# Mutating a nanobody against a YbaY family lipoprotein

The target is a YbaY family lipoprotein from *Bradyrhizobium*.

Target sequence: MEITGTLRVTDRGEVGALRGIVRLEDVTLADARSRVIATGPIVLQQGEDEGRFSISIPDDIERRAQYILSARLEGEHLQTGRACVFGTVVAYPWQPHDPPQDHLIVARRWTRQSN

Starting nanobody, numbered sequentially: QVQLVESGGGLVQAGGSLRLSCAASGYTSSIKFMGWYRQAPGKERELVAGIFLGDDLLYYADSVKGRFTISRDNAKNTVYLQMNSLKPEDTAVYYCAASRRFSPLHAYWGQGTQVTVSS

Co-folded model of the target and the binder:
């Protein structure tokens, strides 16, 4: 079983290629440690604001659990070479019994704290 | 578990400033994210500012960039939201949230503190 979709970044600016992962996480228990169920790679070439992802899901996945998709990508600013991080900032729910669909998830730019 | 206590809300005139505090207690060693959400009447709760504690990465919603600053103290048990140049549109209940995940779903939540900005 696969989850497929498009990851879109906003506020890319002058950042080179982005590389990272899309995660499926079990979030059923409010106080539980995060459990990553599956991941898929994601690459956005320089100048691309969208990329395709696919995550392979275990056939024995718990069907009554609550899941979300999340993403984190890294790249470098073209002029400064500084590391740039993009990640999802809202939950993207997924359920094993949902009809097949192509997902859209959006990652936003995070910044490093100055010390 | 984890308990969050907000303080610092109140009534302020437009253009004014407030500083919110969120003290975390309990089993906090595995918290990976802390942030401030707000909810105005009739609107969805939105992430205003957040910090990933492991890498000190910060997030700000576009509506507050340049006006709000999230920070934490050296003990890493308290986060702050400095809110400057407040607008009536910032009126909402502000909630501190903490999560052991990279997502706010199933986060620990404070009780909320009201911020009211009068024109």
């Amino acid at each position: 079983m696969e989850i497929t979709g498009t990851l879109r970044v906003t506020d890319r600016g002058e950042v080179g290629a982005l590389r990272g992962i899309v995660r499926l996480e079990d979030v059923t228990l409010a106080d539980a440690r995060s459990r990553v169920i599956a991941t898929g790679p994601i690459v956005l070439q320089q100048g691309e604001d969208e990329g395709r992802f696919s995550i392979s899901i275990p056939d024995d996945i718990e069907r009554r659990a609550q899941y979300i998709l999340s993403a984190r990508l890294e790249g470098e600013h073209l002029q400064t070479g500084r590391a740039c991080v993009f990640g999802t900032v809202v939950a993207y729910p997924w359920q094993p019994h949902d009809p097949p669909q192509d997902h859209l998830i959006v990652a936003r730019r995070w910044t490093r704290q100055s010390n | 578990q984890v308990q969050l206590v907000e303080s610092g809300g109140g009534l302020v005139q437009a253009g004014g400033s407030l500083r919110l505090s969120c003290a975390a207690s309990g089993y906090t060693s595995s918290i990976k994210f802390m942030g401030w959400y707000r909810q105005a009447p009739g609107k969805e709760r939105e992430l205003v500012a957040g910090i990933f504690l492991g890498d000190d990465l910060l997030y700000y919603a576009d509506s507050v960039k340049g006006r709000f600053t999230i920070s934490r103290d050296n003990a890493k048990n308290t986060v702050y939201l400095q809110m400057n140049s407040l607008k009536p549109e910032d009126t909402a209940v502000y909630y501190c949230a903490a999560s052991r995940r990279f997502s706010p779903l199933h986060a620990y939540w404070g009780q909320g503190t009201q911020v009211t900005v009068s024109s």

All structures and binding effects described here are computed, not measured.

## Design 1: Tyr59His and Tyr108Gly

Binder Tyr59, in CDR2, rests on target Val89, Arg108 and Trp110, while Tyr108, in CDR3, touches target Asp31. Will Tyr59His and Tyr108Gly let the binder engage the target more strongly?

No, weaker binding is predicted. The complex cannot be modelled reliably, perhaps because both mutations remove aromatic surface. The starting nanobody remains the working design.

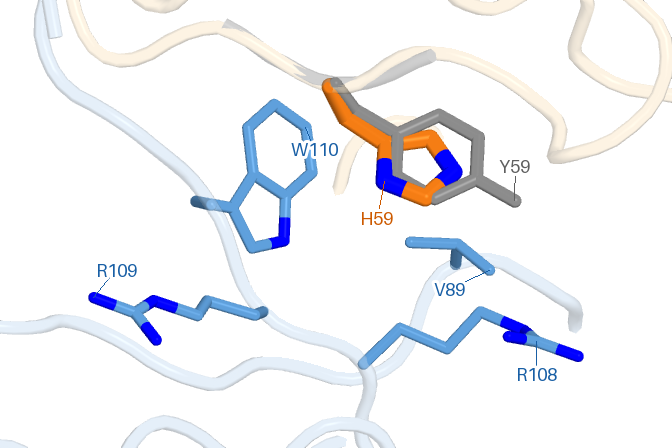
Tyr59His near target Val89, Arg108 and Trp110, with the old side chain gray, the new one orange and target residues blue. The close-ups each come from a single predicted structure, whose polar contacts are dashed; the discussion ignores those that don't recur across predictions.

## Design 2: Leu57Pro and Arg101Lys

Binder Leu57, in CDR2, lies against target Val85, Trp110 and Arg112. Arg101, in CDR3, touches target Ser34 and hydrogen-bonds to the backbone of Leu29 and Ala32. Is the Leu57Pro/Arg101Lys variant predicted to bind more strongly?

No, it appears to bind more weakly, and its placement is uncertain. Proline may distort CDR2, and lysine offers fewer hydrogen bonds than arginine. Neither is kept.

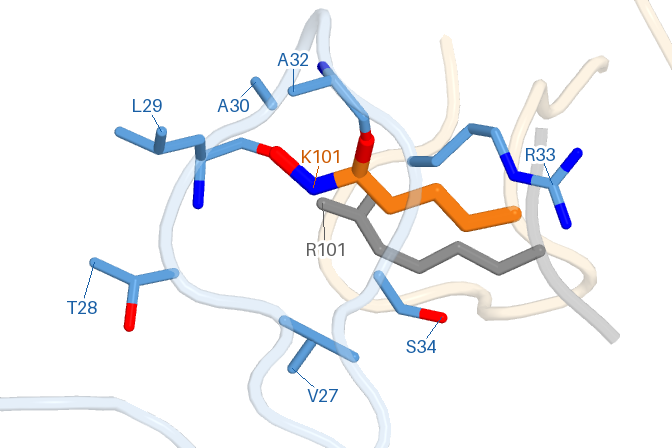
Arg101Lys near target Leu29, Ala32 and Ser34.

## Design 3: Leu58Ile and Arg101Ser

Binder Leu58, in CDR2, pairs backbone to backbone with target Thr111 and touches Gln113, while Arg101 holds the target's Leu29–Ser34 loop. How do Leu58Ile and Arg101Ser affect the thermodynamic favourability of binding?

It is predicted to rise. Ile58 keeps its contacts and adds a hydrogen bond to target Thr111, whereas Ser101 only grazes Glu25 and Ser34. Binder Phe102 and Leu105 newly reach target Ala71 and Val90, respectively. Isoleucine may favour an extended backbone, or serine may let CDR3 settle closer. This becomes the working design.

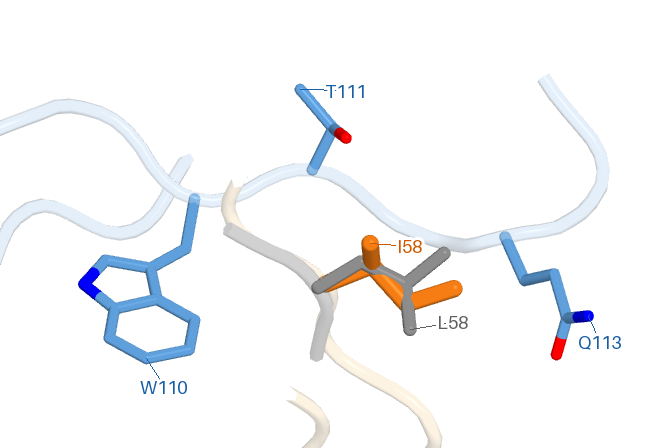
Leu58Ile near target Thr111 and Gln113.

## Design 4: Ile58Leu and His106Tyr

Binder Ile58 pairs with target Thr111. His106, in CDR3, touches target Val27 and Ala30 and hydrogen-bonds to Leu29's backbone. In short, what is the expected effect of Ile58Leu and His106Tyr?

They are expected to diminish binding, and no dependable arrangement emerges. Since the starting nanobody accommodates Leu58, crowding by tyrosine is plausible but unproven. Both are dropped.

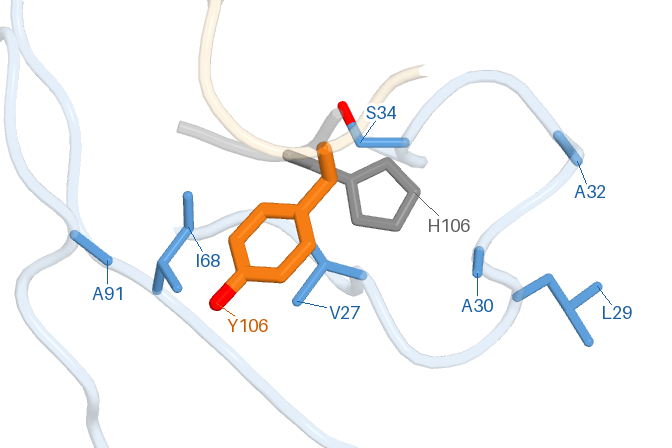
His106Tyr near target Val27, Leu29 and Ala30.

## Design 5: Tyr59Trp

Binder Tyr59 still contacts target Val89, Arg108 and Trp110. Will Tyr59Trp give stronger engagement?

No, it is predicted to be weaker, with the docking unresolved. Together with the histidine variant, this suggests a site suited to tyrosine's particular shape. Tyr59 stays.

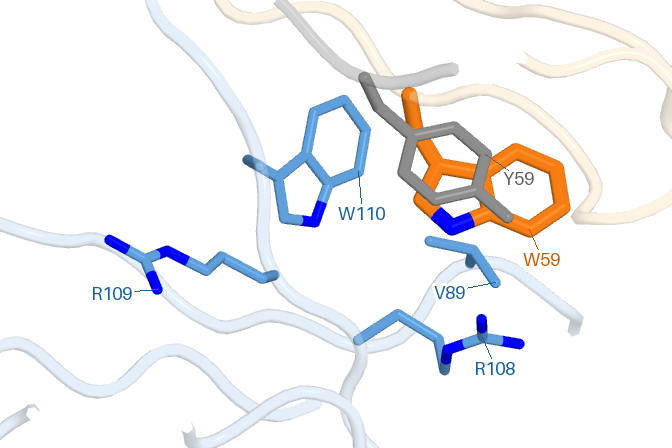
Tyr59Trp near target Val89, Arg108 and Trp110.

## Design 6: Asp56Leu

Binder Asp56, in CDR2, makes a backbone-to-backbone hydrogen bond with target Gln113. Is the Asp56Leu variant predicted to bind more strongly?

No, it appears comparable. Leucine keeps the same bond, so the side chain probably matters little. The working design is unchanged.

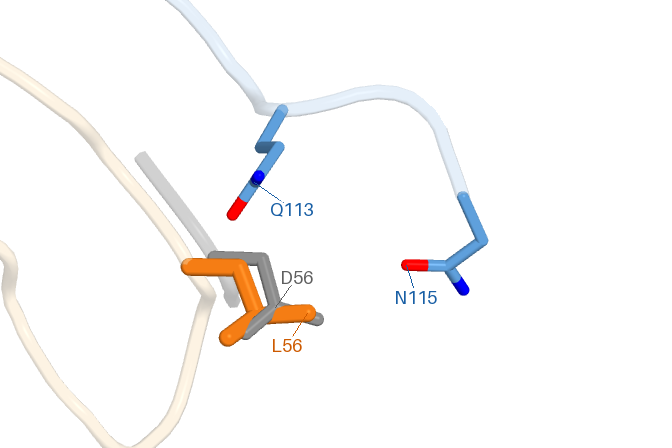
Asp56Leu near target Gln113 and Asn115.

## Design 7: Phe102Glu

Binder Phe102 lies against target Arg23, Ala71 and Arg72. How does Phe102Glu affect the favourability of binding?

It goes up in the prediction. Glu102 makes only marginal contact with target Arg72, but its negative charge plausibly complements the nearby arginines. Binder Ser101 gains hydrogen bonds to target Ser34, although some contacts elsewhere disappear. Glu102 joins the working design.

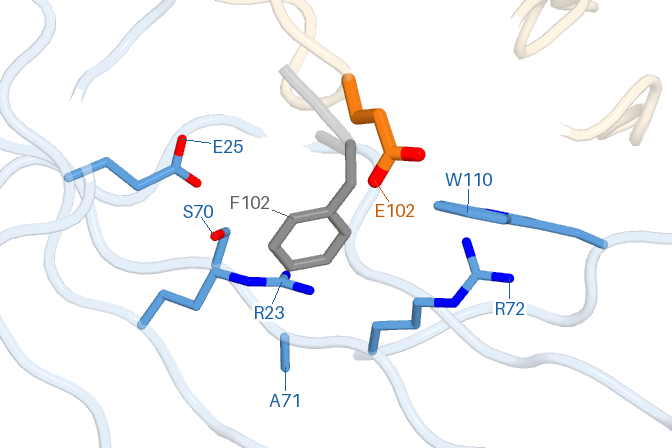
Phe102Glu near target Arg23, Ala71 and Arg72.

## Design 8: Glu102Lys and Ser103His

Binder Glu102 sits beside target Arg72, and Ser103 hydrogen-bonds to target Glu25. What effect is expected from Glu102Lys and Ser103His?

They are expected to diminish binding greatly. Lys102 brings positive charge close to target Arg23, and His103 trades Glu25 for Ser70. Repulsion is a likely contributor, though histidine's bulk may also count. Both are discarded.

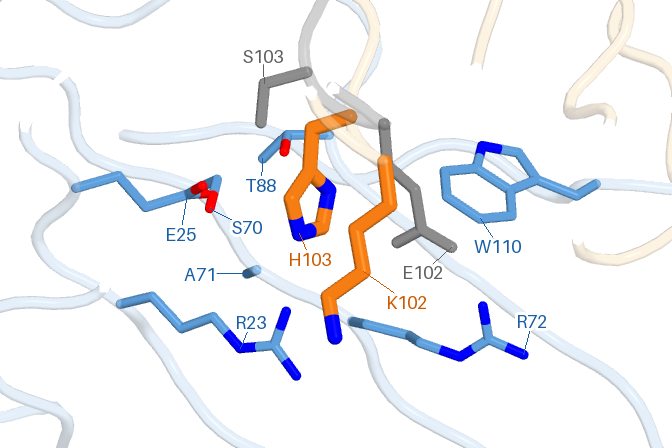
Glu102Lys and Ser103His near target Arg23, Glu25, Ser70 and Arg72.

## Design 9: Leu105Trp

Binder Leu105, in CDR3, covers target Val27, Ile68 and Ala91. Will Leu105Trp let the binder engage more strongly?

No, predicted binding is about the same. Tryptophan reaches target Val89 and Val90 but leaves Val27, possibly exchanging one hydrophobic contact for another. Leu105 is retained.

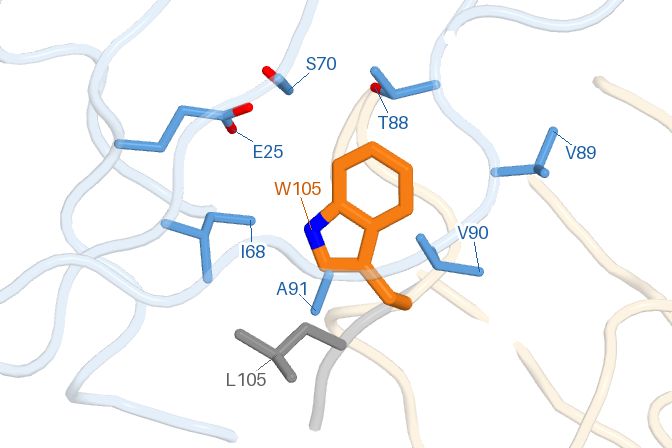
Leu105Trp near target Ile68, Val89, Val90 and Ala91.

## Design 10: Phe52Trp and Pro104Ile

Binder Phe52, in CDR2, touches target Trp110, and Pro104, in CDR3, touches target Val89. Is the Phe52Trp/Pro104Ile variant predicted to bind more strongly?

No, it appears comparable. Both contacts persist, and Ile104 also reaches target Trp110. Extra hydrophobic bulk here seems tolerated without benefit, and neither mutation is carried forward.

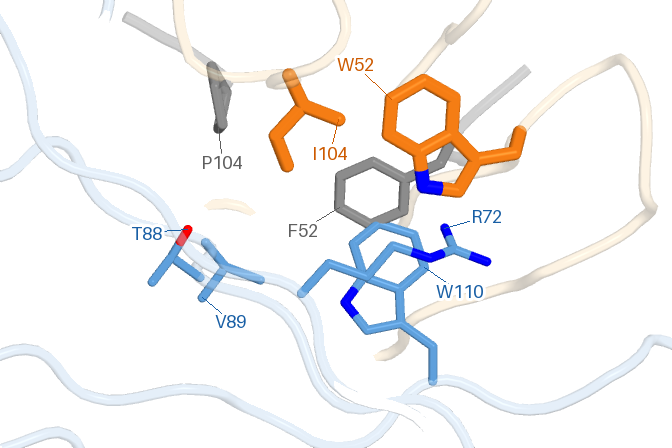
Phe52Trp and Pro104Ile near target Val89 and Trp110.

## Design 11: Ile58Val and Ser103Thr

Binder Ile58 pairs with target Thr111 and touches Gln113, while Ser103 bonds to target Glu25. How do Ile58Val and Ser103Thr affect the favourability of binding?

It is computed to rise. Val58 preserves its contacts, and Thr103 keeps the hydrogen bond while adding contact with target Ile68, plausibly through its methyl group. Binder Tyr59 gains a hydrogen bond, and Asp62 a salt bridge, to target Arg108. The mutations' contributions cannot be separated, and both enter the working design.

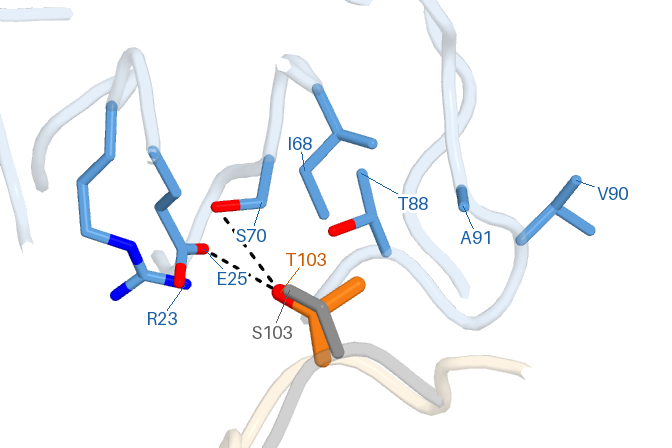
Ser103Thr near target Glu25 and Ile68.

## Design 12: Asp55Asn

Binder Asp55, in CDR2, forms a salt bridge with target Arg72. What is the expected effect of Asp55Asn?

It is expected to diminish binding sharply. The salt bridge gives way to a backbone hydrogen bond with target Arg112, and binder Tyr59 loses its bond to target Arg108. Asparagine is nearly aspartate's size, so the missing charge is the likely cause. Asp55 stays.

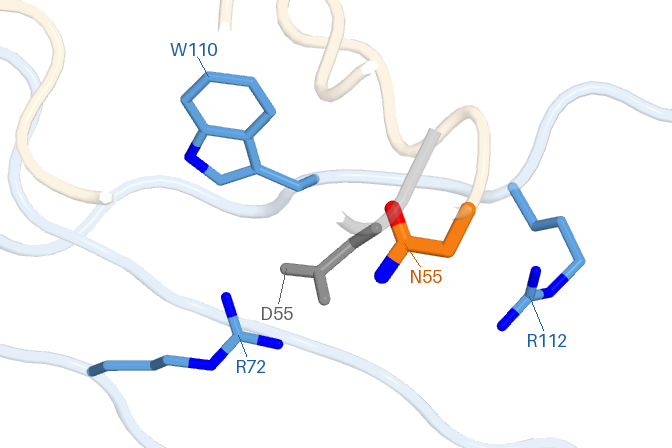
Asp55Asn near target Arg72 and Arg112.

## Design 13: Leu57Arg and Tyr108Thr

Binder Leu57 contacts target Val85, Trp110, Thr111 and Arg112. Binder Tyr108 rests on target Asp31 and hydrogen-bonds to it and to Ala30's backbone. Will Leu57Arg and Tyr108Thr strengthen engagement?

No, the model predicts weaker binding. Arg57 bonds to the backbone of target Ala83 but lies near the like-charged Arg112, and Thr108 retains only the bond to Asp31. Repulsion or lost ring contact could be responsible. Neither is adopted.

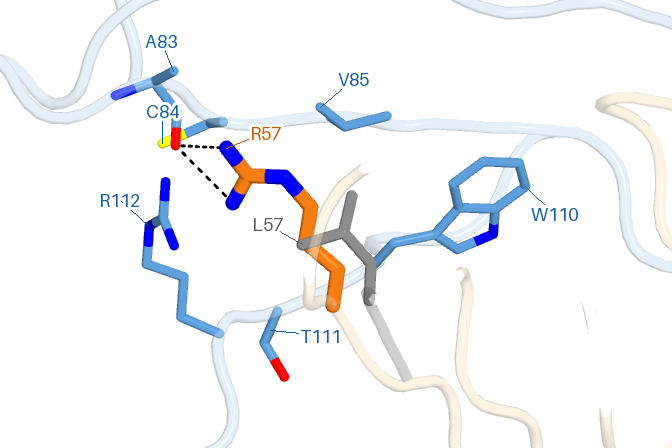
Leu57Arg near target Ala83, Val85, Trp110 and Arg112.

## Design 14: Val58Ile and Ser101Gly

Binder Val58 pairs with target Thr111, and Ser101 now hydrogen-bonds to target Glu25 and Ser34. Is the Val58Ile/Ser101Gly variant predicted to bind more strongly?

No, it appears to bind far more weakly. Ile58 keeps valine's contacts, while Gly101 loses those bonds and merely brushes target Arg33. Binder Arg100 also releases target Asp31. The missing hydroxyl and a looser CDR3 are plausible causes, though glycine is not tested alone. The working design stands.

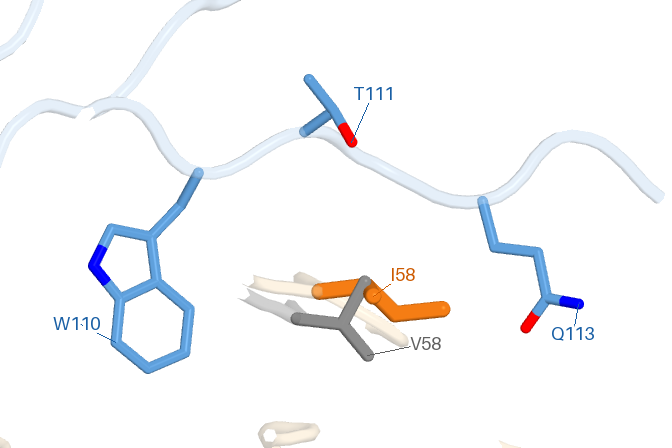
Val58Ile near target Thr111 and Gln113.

## Design 15: Leu105Tyr

Binder Leu105 now touches target Val27 and Ile68. How does Leu105Tyr affect the favourability of binding?

The prediction is that it goes up. Tyrosine keeps both contacts and adds target Ala91, while binder His106 gains contact and a hydrogen bond with target Val27. This ring may span the patch better than tryptophan, which leaves Val27. Tyr105 enters the working design.

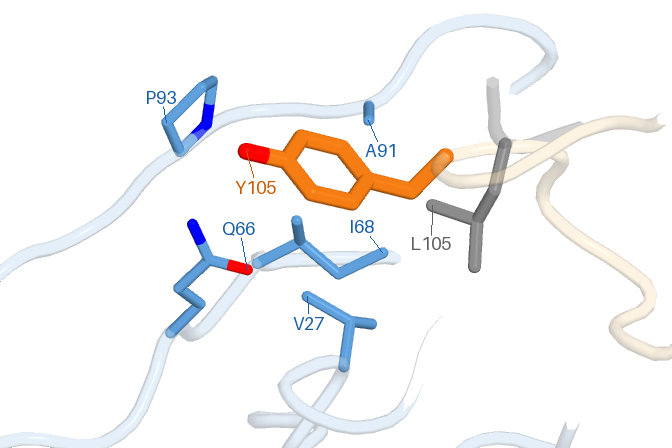
Leu105Tyr near target Val27, Ile68 and Ala91.

## Design 16: Phe52Leu and Val58Ile

Binder Phe52 touches target Trp110, and Val58 contacts target Thr111 and Gln113. What effect is expected from Phe52Leu and Val58Ile?

They are expected to diminish binding. Both positions keep their partners, but binder Leu47, Leu57 and Glu102 lose contact with target Val89, Thr111 and Trp110, respectively. Leucine may fit Trp110 less well than a ring, or isoleucine may fit less well than valine. Neither is kept.

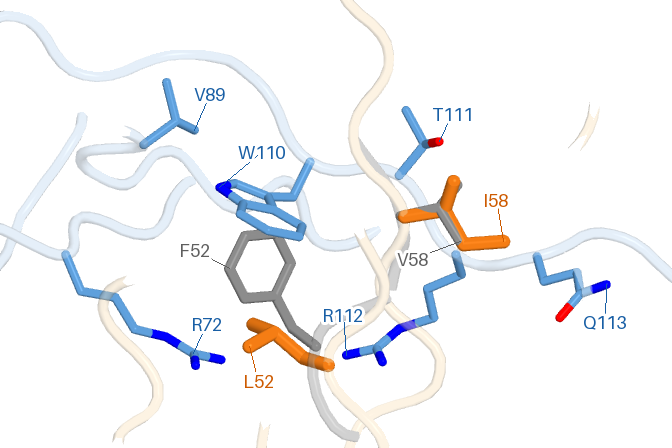
Phe52Leu and Val58Ile near target Trp110, Thr111 and Gln113.

## The resulting nanobody

Design 15 is the best overall, carrying Leu58Val, Arg101Ser, Phe102Glu, Ser103Thr and Leu105Tyr. It is predicted to bind far better than the starting nanobody, with a confidently modelled interface.

Final sequence: QVQLVESGGGLVQAGGSLRLSCAASGYTSSIKFMGWYRQAPGKERELVAGIFLGDDLVYYADSVKGRFTISRDNAKNTVYLQMNSLKPEDTAVYYCAASRSETPYHAYWGQGTQVTVSS

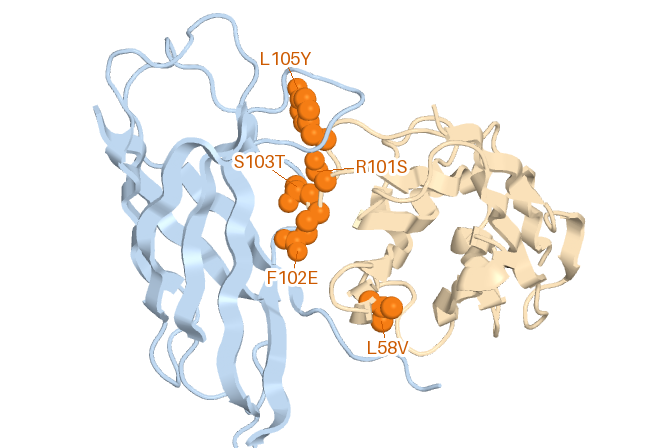
The whole final complex, with the target pale blue, the binder pale orange and side chains that differ from the start as orange spheres.

## What this target wants

The predictions favor negative charge facing the target's arginines. In the final model, binder Asp55 forms a salt bridge with target Arg72, Glu102 with Arg23 and Arg72, and framework Asp62 with Arg108.

In CDR2, they favor an aromatic residue at 52 and leucine at 57 against target Trp110, and tyrosine at 59 against Val89 and Arg108. Valine suits position 58, whose backbone pairs with target Thr111.

In CDR3, they favor small hydroxyl side chains at 101 and 103, near target Ser34 and Ile68 respectively, and tyrosine at 105 across Val27, Ile68 and Ala91. Binder His106 and Tyr108 hold the target's Val27–Asp31 loop.

The predictions argue against neutralizing binder Asp55 or enlarging Tyr59. Less certainly, because these come in paired mutations, they also disfavor positive charge at 57 or 102, proline at 57, glycine at 101, tyrosine at 106 and smaller residues at 52, 59 or 108.